# Antibody variants against a halobacterial TrmB-domain protein

The target is a transcription regulator TrmB N-terminal domain-containing protein from Halobacteria: MELTHDTAHPAGLPSELDSAQAKLVYFYLEASEGATATDLHQSLGLPKLAILSVLNSLASQGLVEQTDATYVATDSTRRNN

The starting antibody Fv, numbered sequentially along each chain: VH: QVQLQQSDAELVKPGASVKISCKASGYTFTSHVMHWVKQKPEQGLEWIGYISFRSGTTKYNEKFKGKATLTADKSSSTAYMQLNSLTSEDSAVYFCKMRFQGYWGQGTTLTVSS VL: DIVMTQSQKFMSTSLGNRVSVTCKASQNIDDNLAWFQQKPGQSPKTLIYSAVLRQSGVPDRFTGSGSGTDFTLTINNVQSEDLAEYFCQQSYTSPGTFGGGTKLEIK

Predicted starting complex, target first:
């Protein structure tokens, strides 16, 4: 299961979160109980394009859901197979 | 590769109901959202609503409330749309799609013939 | 409801040219805009999401740009297989409305 990755992820984090930006965005969404891309840009100081890229990657992996313009972290996935 | 396979075309009479299915294969999508879209020739595309496989939560375009009912079976990765009280205005091609994964079903043609 | 306007219903071009398909929203939708391609007799295919991000497997000659109310899909080096209708859709607020479409012909 873990054979395809060369480096171990930090303990307690989902293995799907490969970048520091993805981890930051995910944890912010989890703590804030949802945010828009504009909220994330303003609060985290990351470029809007980087925010959008991370959000769409997380959403395509099922780690966030989008309701209209608002993104929320999914609440049940501790680890995936 | 994910595929969205929809049920076959339907020919029905006015006043009837129909249930269209959309099965996702290739991955298990327990945390994904299925959208439904209506397309009529020369009238373009209309968003009907969505259902979350994770929560069962639905949201509908107000135009389709009472017309469409969305359900999902997480264990079979299948979403369903029931259309009630059919009229000729319901004749169209209906698509399921997944927004972020970019997948669209092949479409289900519904013909309501008087 | 947010109205999505594609002012050009038809466009015609030649192989190798560059074309731009436009989409205007009736109010600010930030970056919540997708572009789809529908070839005759086929289901739609997602090209661009979040206004600017290319779907996996889409050639890099397709690019999306814009934010707020004015959006553009640009097709560089147009190929014969680009004969299709192109639609935009907003996902800023429900209902997620579509543009009326732009049919591209290749001569």
């Amino acid at each position: 299961m873990e054979l395809t990755h060369d480096t171990a992820h930090p303990a307690g984090l989902p293995s799907e979160l490969d970048s520091a930006q993805a981890k930051l965005v995910y944890f912010y969404l989890e703590a804030s109980e949802g945010a828009t891309a504009t909220d994330l840009h303003q609060s985290l100081g990351l470029p809007k394009l980087a925010i959008l890229s991370v959000l769409n990657s997380l959403a395509s992996q099922g780690l966030v859901e989008q309701t209209d313009a608002t993104y929320v972290a999914t609440d049940s996935t501790r680890r995936n197979n | 590769q994910v595929q969205l396979q929809q049920s076959d075309a339907e020919l029905v009479k006015p006043g009837a109901s129909v249930k269209i299915s959309c099965k996702a294969s290739g991955y298990t999508f327990t945390s994904h959202v299925m959208h439904w879209v209506k397309q009529k020739p020369e009238q373009g595309l209309e968003w009907i609503g969505y259902i979350s496989f994770r929560s069962g939560t639905t949201k509908y375009n107000e135009k389709f409330k009472g017309k469409a009912t969305l359900t999902a079976d997480k264990s079979s990765s299948t979403a369903y749309m029931q259309l009630n009280s059919l009229t000729s205005e319901d004749s169209a091609v209906y698509f399921c799609k997944m927004r972020f994964q970019g997948y669209w079903g092949q479409g289900t043609t519904l013909t309501v013939s008087s | 409801d947010i109205v999505m306007t594609q002012s050009q219903k038809f466009m015609s071009t030649s192989l190798g040219n560059r074309v731009s398909v436009t989409c205007k929203a009736s109010q600010n939708i930030d970056d919540n805009l997708a572009w789809f391609q529908q070839k005759p007799g086929q289901s739609p295919k997602t090209l661009i999401y979040s206004a600017v991000l290319r779907q996996s497997g889409v050639p890099d000659r397709f690019t999306g740009s814009g934010s707020g109310t004015d959006f553009t899909l640009t097709i560089n080096n147009v190929q014969s297989e680009d004969l299709a209708e192109y639609f935009c859709q907003q996902s800023y607020t429900s209902p997620g409305t579509f543009g009326g479409g732009t049919k591209l012909e290749i001569k």

All structures here are computed, and every statement about binding comes from a prediction, not a measurement.

## Light-chain Asn32Leu

Asn32Leu gives a predicted loss against the starting design, which serves as the first template. This CDR-L1 asparagine rests against Ala69 in a target loop. The leucine variant cannot be placed reliably, so its contacts are unknown. The site may need a polar amide, or may fit a branched side chain poorly.

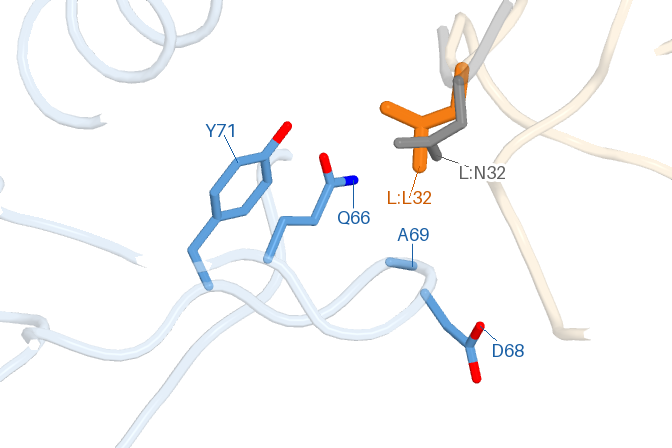
Light-chain Asn32Leu near target Gln66, Asp68, Ala69 and Tyr71, with the old side chain gray, the new one orange and target residues blue. These views use one predicted model apiece and draw its polar contacts as dashes; the text goes by what most predictions agree on, which may be fewer bonds.

## Heavy-chain Ser31Arg + Val33Tyr, light-chain Asn32Phe + Ser50Asp

This variant is predicted to bind far worse. In the template, heavy-chain Ser31 hydrogen-bonds to the backbone of target Gly62, and Val33 lies against target Glu65. Light-chain Asn32 and Ser50 meet target Ala69 and Leu52, respectively. Added bulk and a charge beside a leucine could both be costly, but the variant's pose is uncertain and no single change can be blamed.

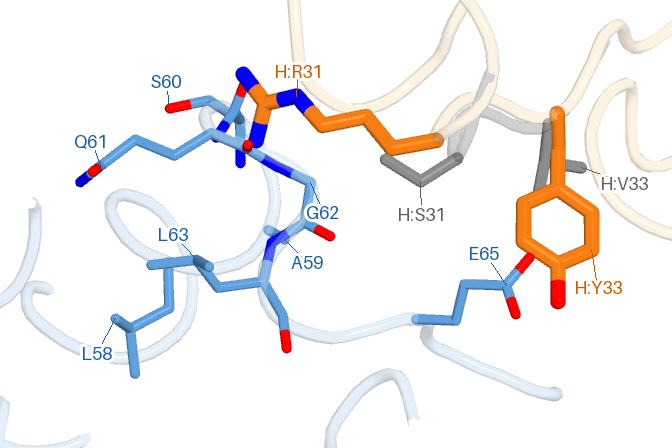
Heavy-chain Ser31Arg + Val33Tyr near target Gly62 and Glu65, laid onto the template's pose.

## Light-chain Asp30Asn + Asn32Gln + Tyr49Phe + Tyr92Glu

Predicted affinity decreases sharply with these changes. Asp30 only grazes target Thr38, while framework Tyr49 leans on target Asn56. Asn32 and Tyr92 both contact target Ala69, the tyrosine also through a backbone-to-backbone hydrogen bond. No dependable pose emerges. One possible cause is that Glu92 brings negative charge toward the loop carrying target Asp68.

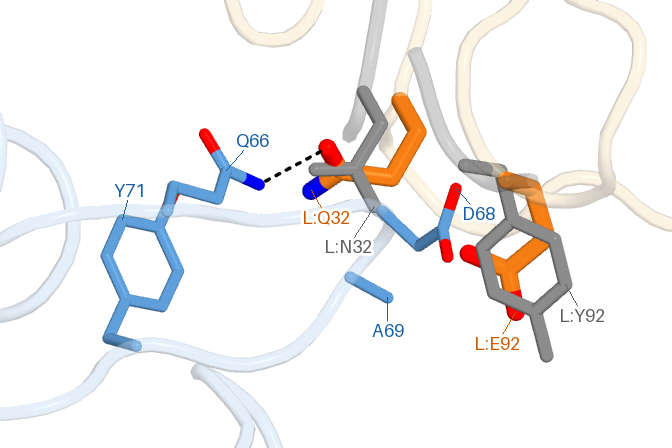
Light-chain Asn32Gln + Tyr92Glu near target Gln66, Asp68, Ala69 and Tyr71.

## Light-chain Leu53Gln

Leu53Gln produces a large predicted loss. The CDR-L2 leucine sits against Leu52 and Ser53 on a target helix, and with glutamine the model settles on no clear binding mode. A polar amide is probably a poor cover for the target's leucine, suggesting that this position needs a hydrophobic side chain.

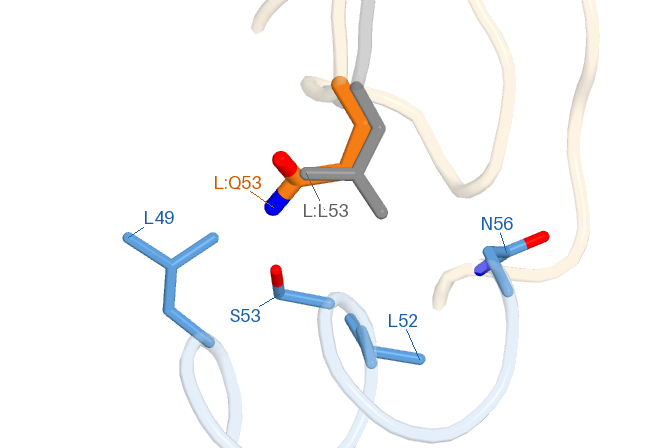
Light-chain Leu53Gln near target Leu49, Leu52, Ser53 and Asn56, laid onto the template's pose.

## Light-chain Asp30Asn + Asp31Gln + Ser91Thr + Tyr92Phe

The variant comes out far behind in the prediction. In the template, Asp31 forms a salt bridge with target Lys48 and touches target Leu52. Ser91 skims target Gln66, Asp68 and Ala69, and Tyr92 holds Ala69. Neutralizing both aspartates removes likely partners for the lysine, which may explain the loss, though the variant's placement is too uncertain to check.

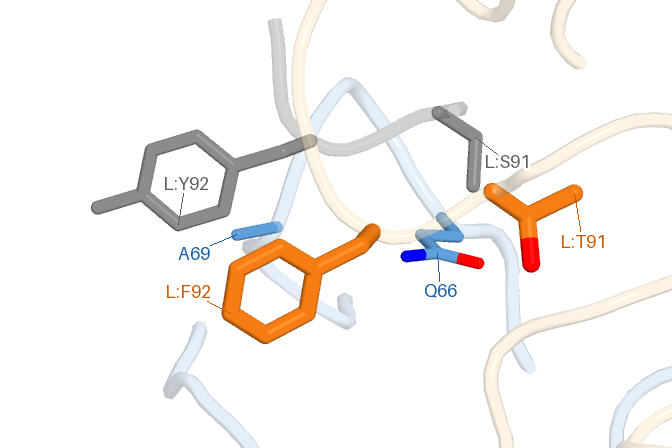
Light-chain Ser91Thr + Tyr92Phe near target Gln66 and Ala69.

## Light-chain Asp31Tyr

With Asp31Tyr, predicted binding is stronger, and the variant becomes the template. This CDR-L1 position gives up its salt bridge to target Lys48, but the tyrosine lies across target Lys48, Leu49 and Leu52. Neighboring light-chain Asp30 takes over the salt bridge. The gain probably comes from covering more of the helix's nonpolar surface while the lysine keeps an acidic partner.

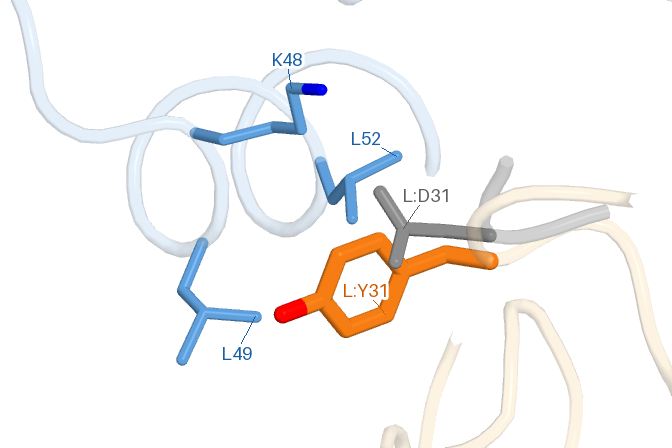
Light-chain Asp31Tyr with target Lys48, Leu49 and Leu52.

## Heavy-chain Ser31Thr + Tyr50Ala + Arg54Lys, light-chain Tyr31Leu

Together these changes weaken predicted binding. Heavy-chain Thr31 keeps the contact with target Gly62 and adds a hydrogen bond to its backbone, but Ala50 loses the tyrosine's contact with target Thr67. Lys54 rests against target Asp75, abandoning the arginine's salt bridge to Glu65 and contact with Thr74. Light-chain Leu31 still meets target Lys48 and Leu52 but misses Leu49. Any of these lost contacts could contribute.

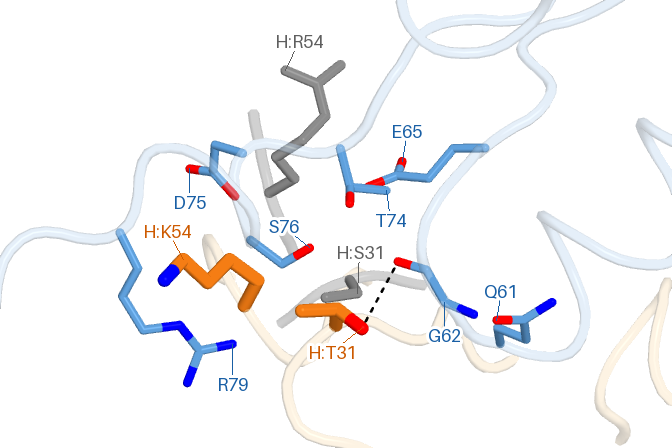
Heavy-chain Ser31Thr + Arg54Lys near target Gly62, Glu65, Thr74 and Asp75.

## Light-chain Leu53Phe

Leu53Phe increases predicted affinity and is carried into the template. By this stage the leucine contacts only target Leu52, whereas phenylalanine reaches both Leu52 and Ser53. Taken with the glutamine result, this suggests that the helix favors a broad nonpolar side chain here.

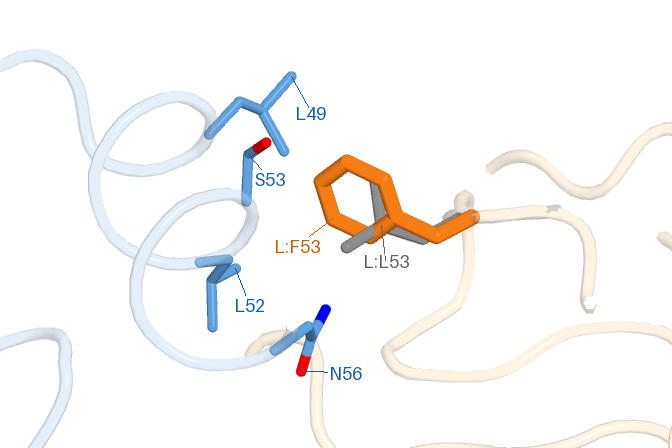
Light-chain Leu53Phe near target Leu49, Leu52, Ser53 and Asn56.

## Light-chain Thr93Val

Thr93Val leaves predicted binding essentially unchanged, so the template keeps threonine. Both side chains only brush target Asp68. They are similar in shape, and the hydroxyl at this CDR-L3 position appears to contribute little.

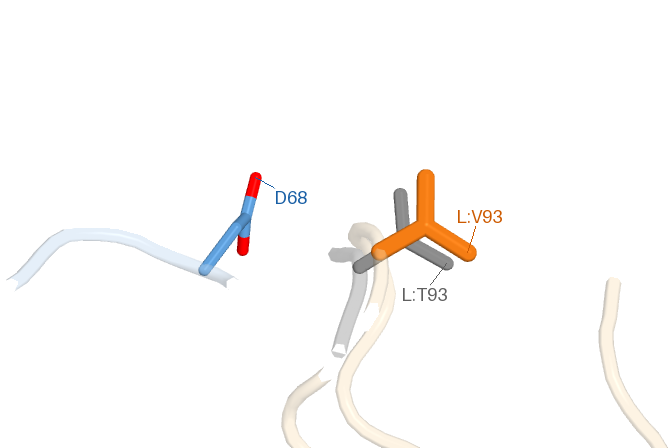
Light-chain Thr93Val beside target Asp68.

## Heavy-chain Arg54His, light-chain Asp30Gln + Tyr31Arg + Phe53Leu

A large predicted loss follows these changes. In the template, heavy-chain Arg54 pairs with target Glu65, and light-chain Asp30 pairs with target Lys48 and hydrogen-bonds to Thr38. The replacements are ill suited to either salt bridge, and light-chain Arg31 would put positive charge near the lysine. Both aromatic rings gained on the helix also disappear. Without a trustworthy pose, these possible causes cannot be separated.

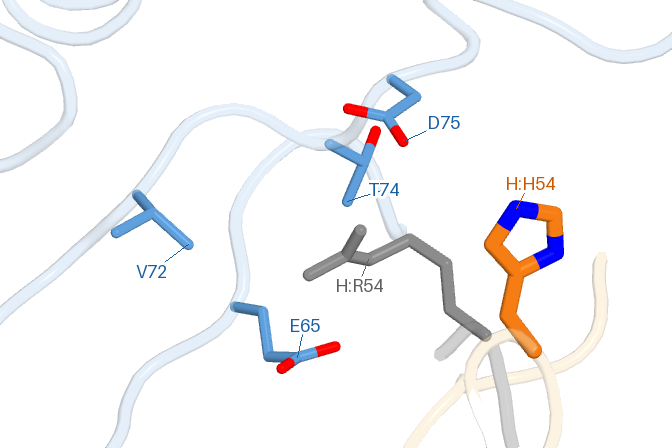
Heavy-chain Arg54His near target Glu65, Val72, Thr74 and Asp75, laid onto the template's pose.

## Heavy-chain Ser31Ala + Gly56Asp + Arg99Ser, light-chain Thr93Val

This combination is predicted to bind better and becomes the template. Heavy-chain Ala31 settles against target Gly62, where the serine no longer had a steady contact. Neither Gly56 nor Asp56 engages the target consistently, and Ser99 drops the arginine's faint contacts with target Gln66 and Asp68. Light-chain Val93 still only grazes Asp68.

Elsewhere, light-chain Ser91 gains a backbone-to-backbone hydrogen bond with target Ala69, while heavy-chain Phe100 loses contact with target Asn56. A small shift in seating may be responsible. Thr93Val was neutral alone, which points toward the heavy-chain changes without singling one out.

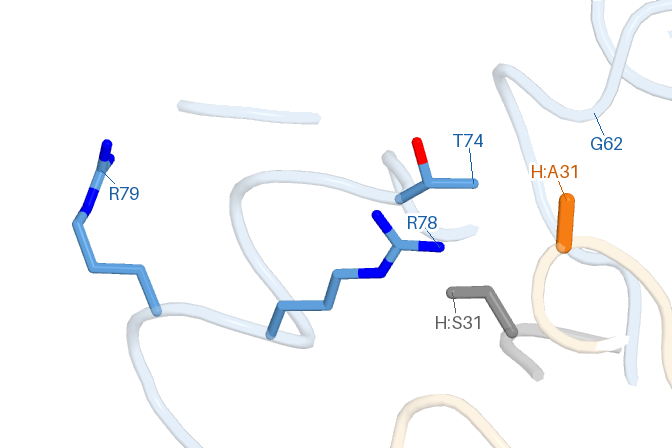
Heavy-chain Ser31Ala near target Gly62, Thr74, Arg78 and Arg79.

## Light-chain Val93Arg

Val93Arg comes out about level in the prediction and is not kept. Although arginine could pair with target Asp68, it makes only the marginal contact that valine does. A nearby opposite charge seems to offer little unless the geometry lets a salt bridge form.

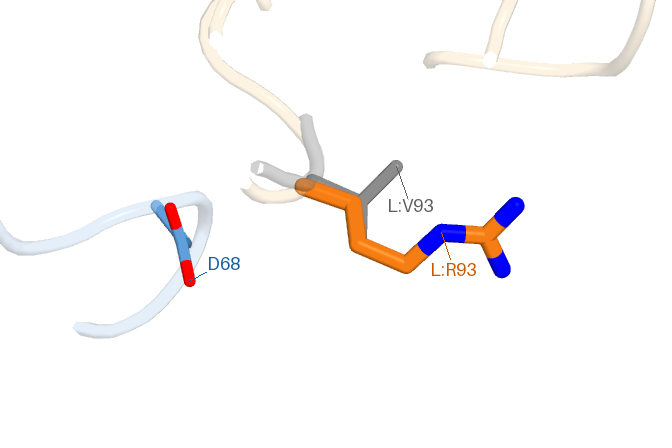
Light-chain Val93Arg beside target Asp68.

## Heavy-chain Ser52Thr, light-chain Asp30Glu + Ser50Arg + Ser91Lys

Predicted binding is much weaker for this variant. Each original residue makes a polar contact: heavy-chain Ser52 with target Glu65, light-chain Asp30 with target Lys48, Ser50 with target Asn56, and Ser91, through its backbone, with target Ala69. The new contacts cannot be assigned with confidence. Long, positively charged side chains may crowd the spaces that the light-chain serines occupy.

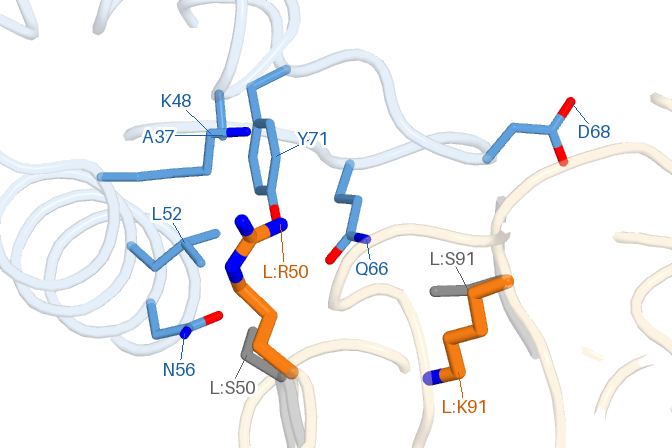
Light-chain Ser50Arg + Ser91Lys near target Leu52, Asn56, Gln66 and Asp68, laid onto the template's pose.

## Light-chain Tyr31Thr

Tyr31Thr decreases predicted affinity. Where tyrosine spans target Lys48, Leu49 and Leu52, threonine only just reaches Leu52. Light-chain Asp30 also loses its close packing against Lys48. The short side chain probably leaves the helix uncovered, and the ring may help seat its neighbor.

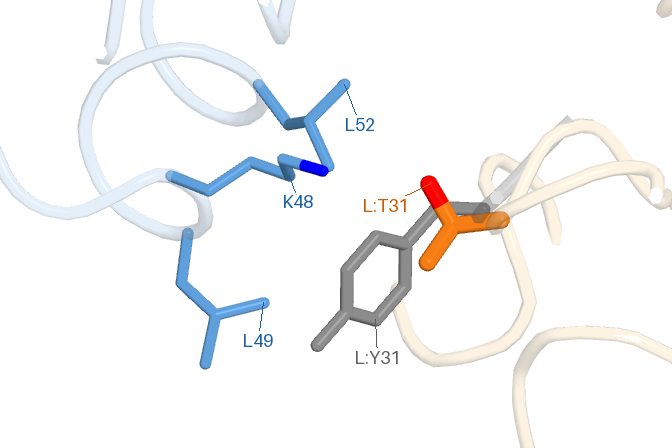
Light-chain Tyr31Thr with target Lys48, Leu49 and Leu52.

## Light-chain Tyr92Phe

Tyr92Phe makes no appreciable difference to predicted binding, and tyrosine stays. Phenylalanine preserves both the packing and the backbone hydrogen bond with target Ala69, so the hydroxyl looks dispensable. The large predicted loss in the earlier variant containing Tyr92Phe therefore more likely arose from the accompanying changes.

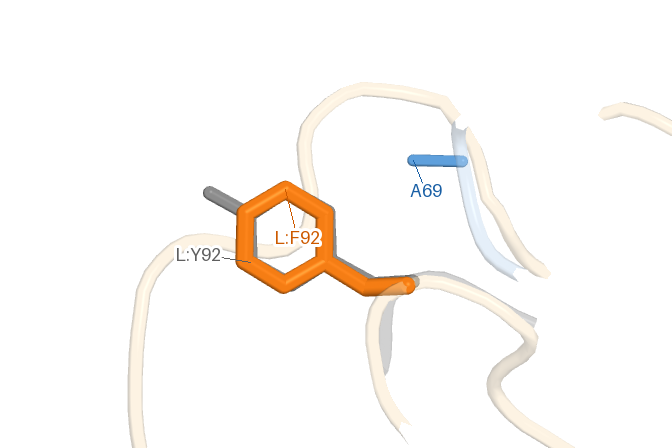
Light-chain Tyr92Phe beside target Ala69.

## The resulting design

The best design carries heavy-chain Ser31Ala + Gly56Asp + Arg99Ser and light-chain Asp31Tyr + Leu53Phe + Thr93Val. It is predicted to bind far better than the starting design, with a confidently modelled interface.

Its sequence: VH: QVQLQQSDAELVKPGASVKISCKASGYTFTAHVMHWVKQKPEQGLEWIGYISFRSDTTKYNEKFKGKATLTADKSSSTAYMQLNSLTSEDSAVYFCKMSFQGYWGQGTTLTVSS VL: DIVMTQSQKFMSTSLGNRVSVTCKASQNIDYNLAWFQQKPGQSPKTLIYSAVFRQSGVPDRFTGSGSGTDFTLTINNVQSEDLAEYFCQQSYVSPGTFGGGTKLEIK

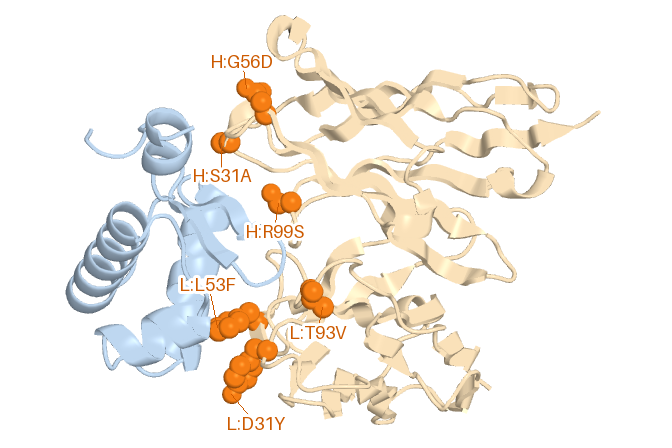
The whole final complex, with the target pale blue, the binder pale orange and side chains that differ from the start as orange spheres.

## What the predictions favor

The clearest preference is for aromatic side chains against the target helix bearing Lys48, Leu49, Leu52 and Ser53. Light-chain Tyr31 and Phe53 each give a predicted gain alone, while light-chain Asp30 supplies the acidic partner for Lys48. Light-chain Tyr49 and Ser50 meet target Asn56 farther along the helix.

The target's Glu65 to Ala69 stretch is held largely by polar contacts. Heavy-chain Ser52 and Arg54 engage Glu65, heavy-chain Lys59 and light-chain Ser94 engage Asp68, and the backbones of light-chain Ser91 and Tyr92 bond to Ala69. Heavy-chain Val33, Tyr50 and Phe100 add packing against Glu65, Thr67 and Gln66, respectively. These contacts look worth preserving, although their individual contributions are not isolated. Light-chain position 92 accepts tyrosine or phenylalanine, and position 93 accepts threonine, valine or arginine.

In the light chain, the predictions disfavor threonine at 31, glutamine at 53 and leucine at 32, where no variant improves on asparagine. More tentatively, since the evidence comes from combined changes, they argue against removing the partners of target Lys48 and Glu65 or placing bulky or charged residues at light-chain 50 and 91.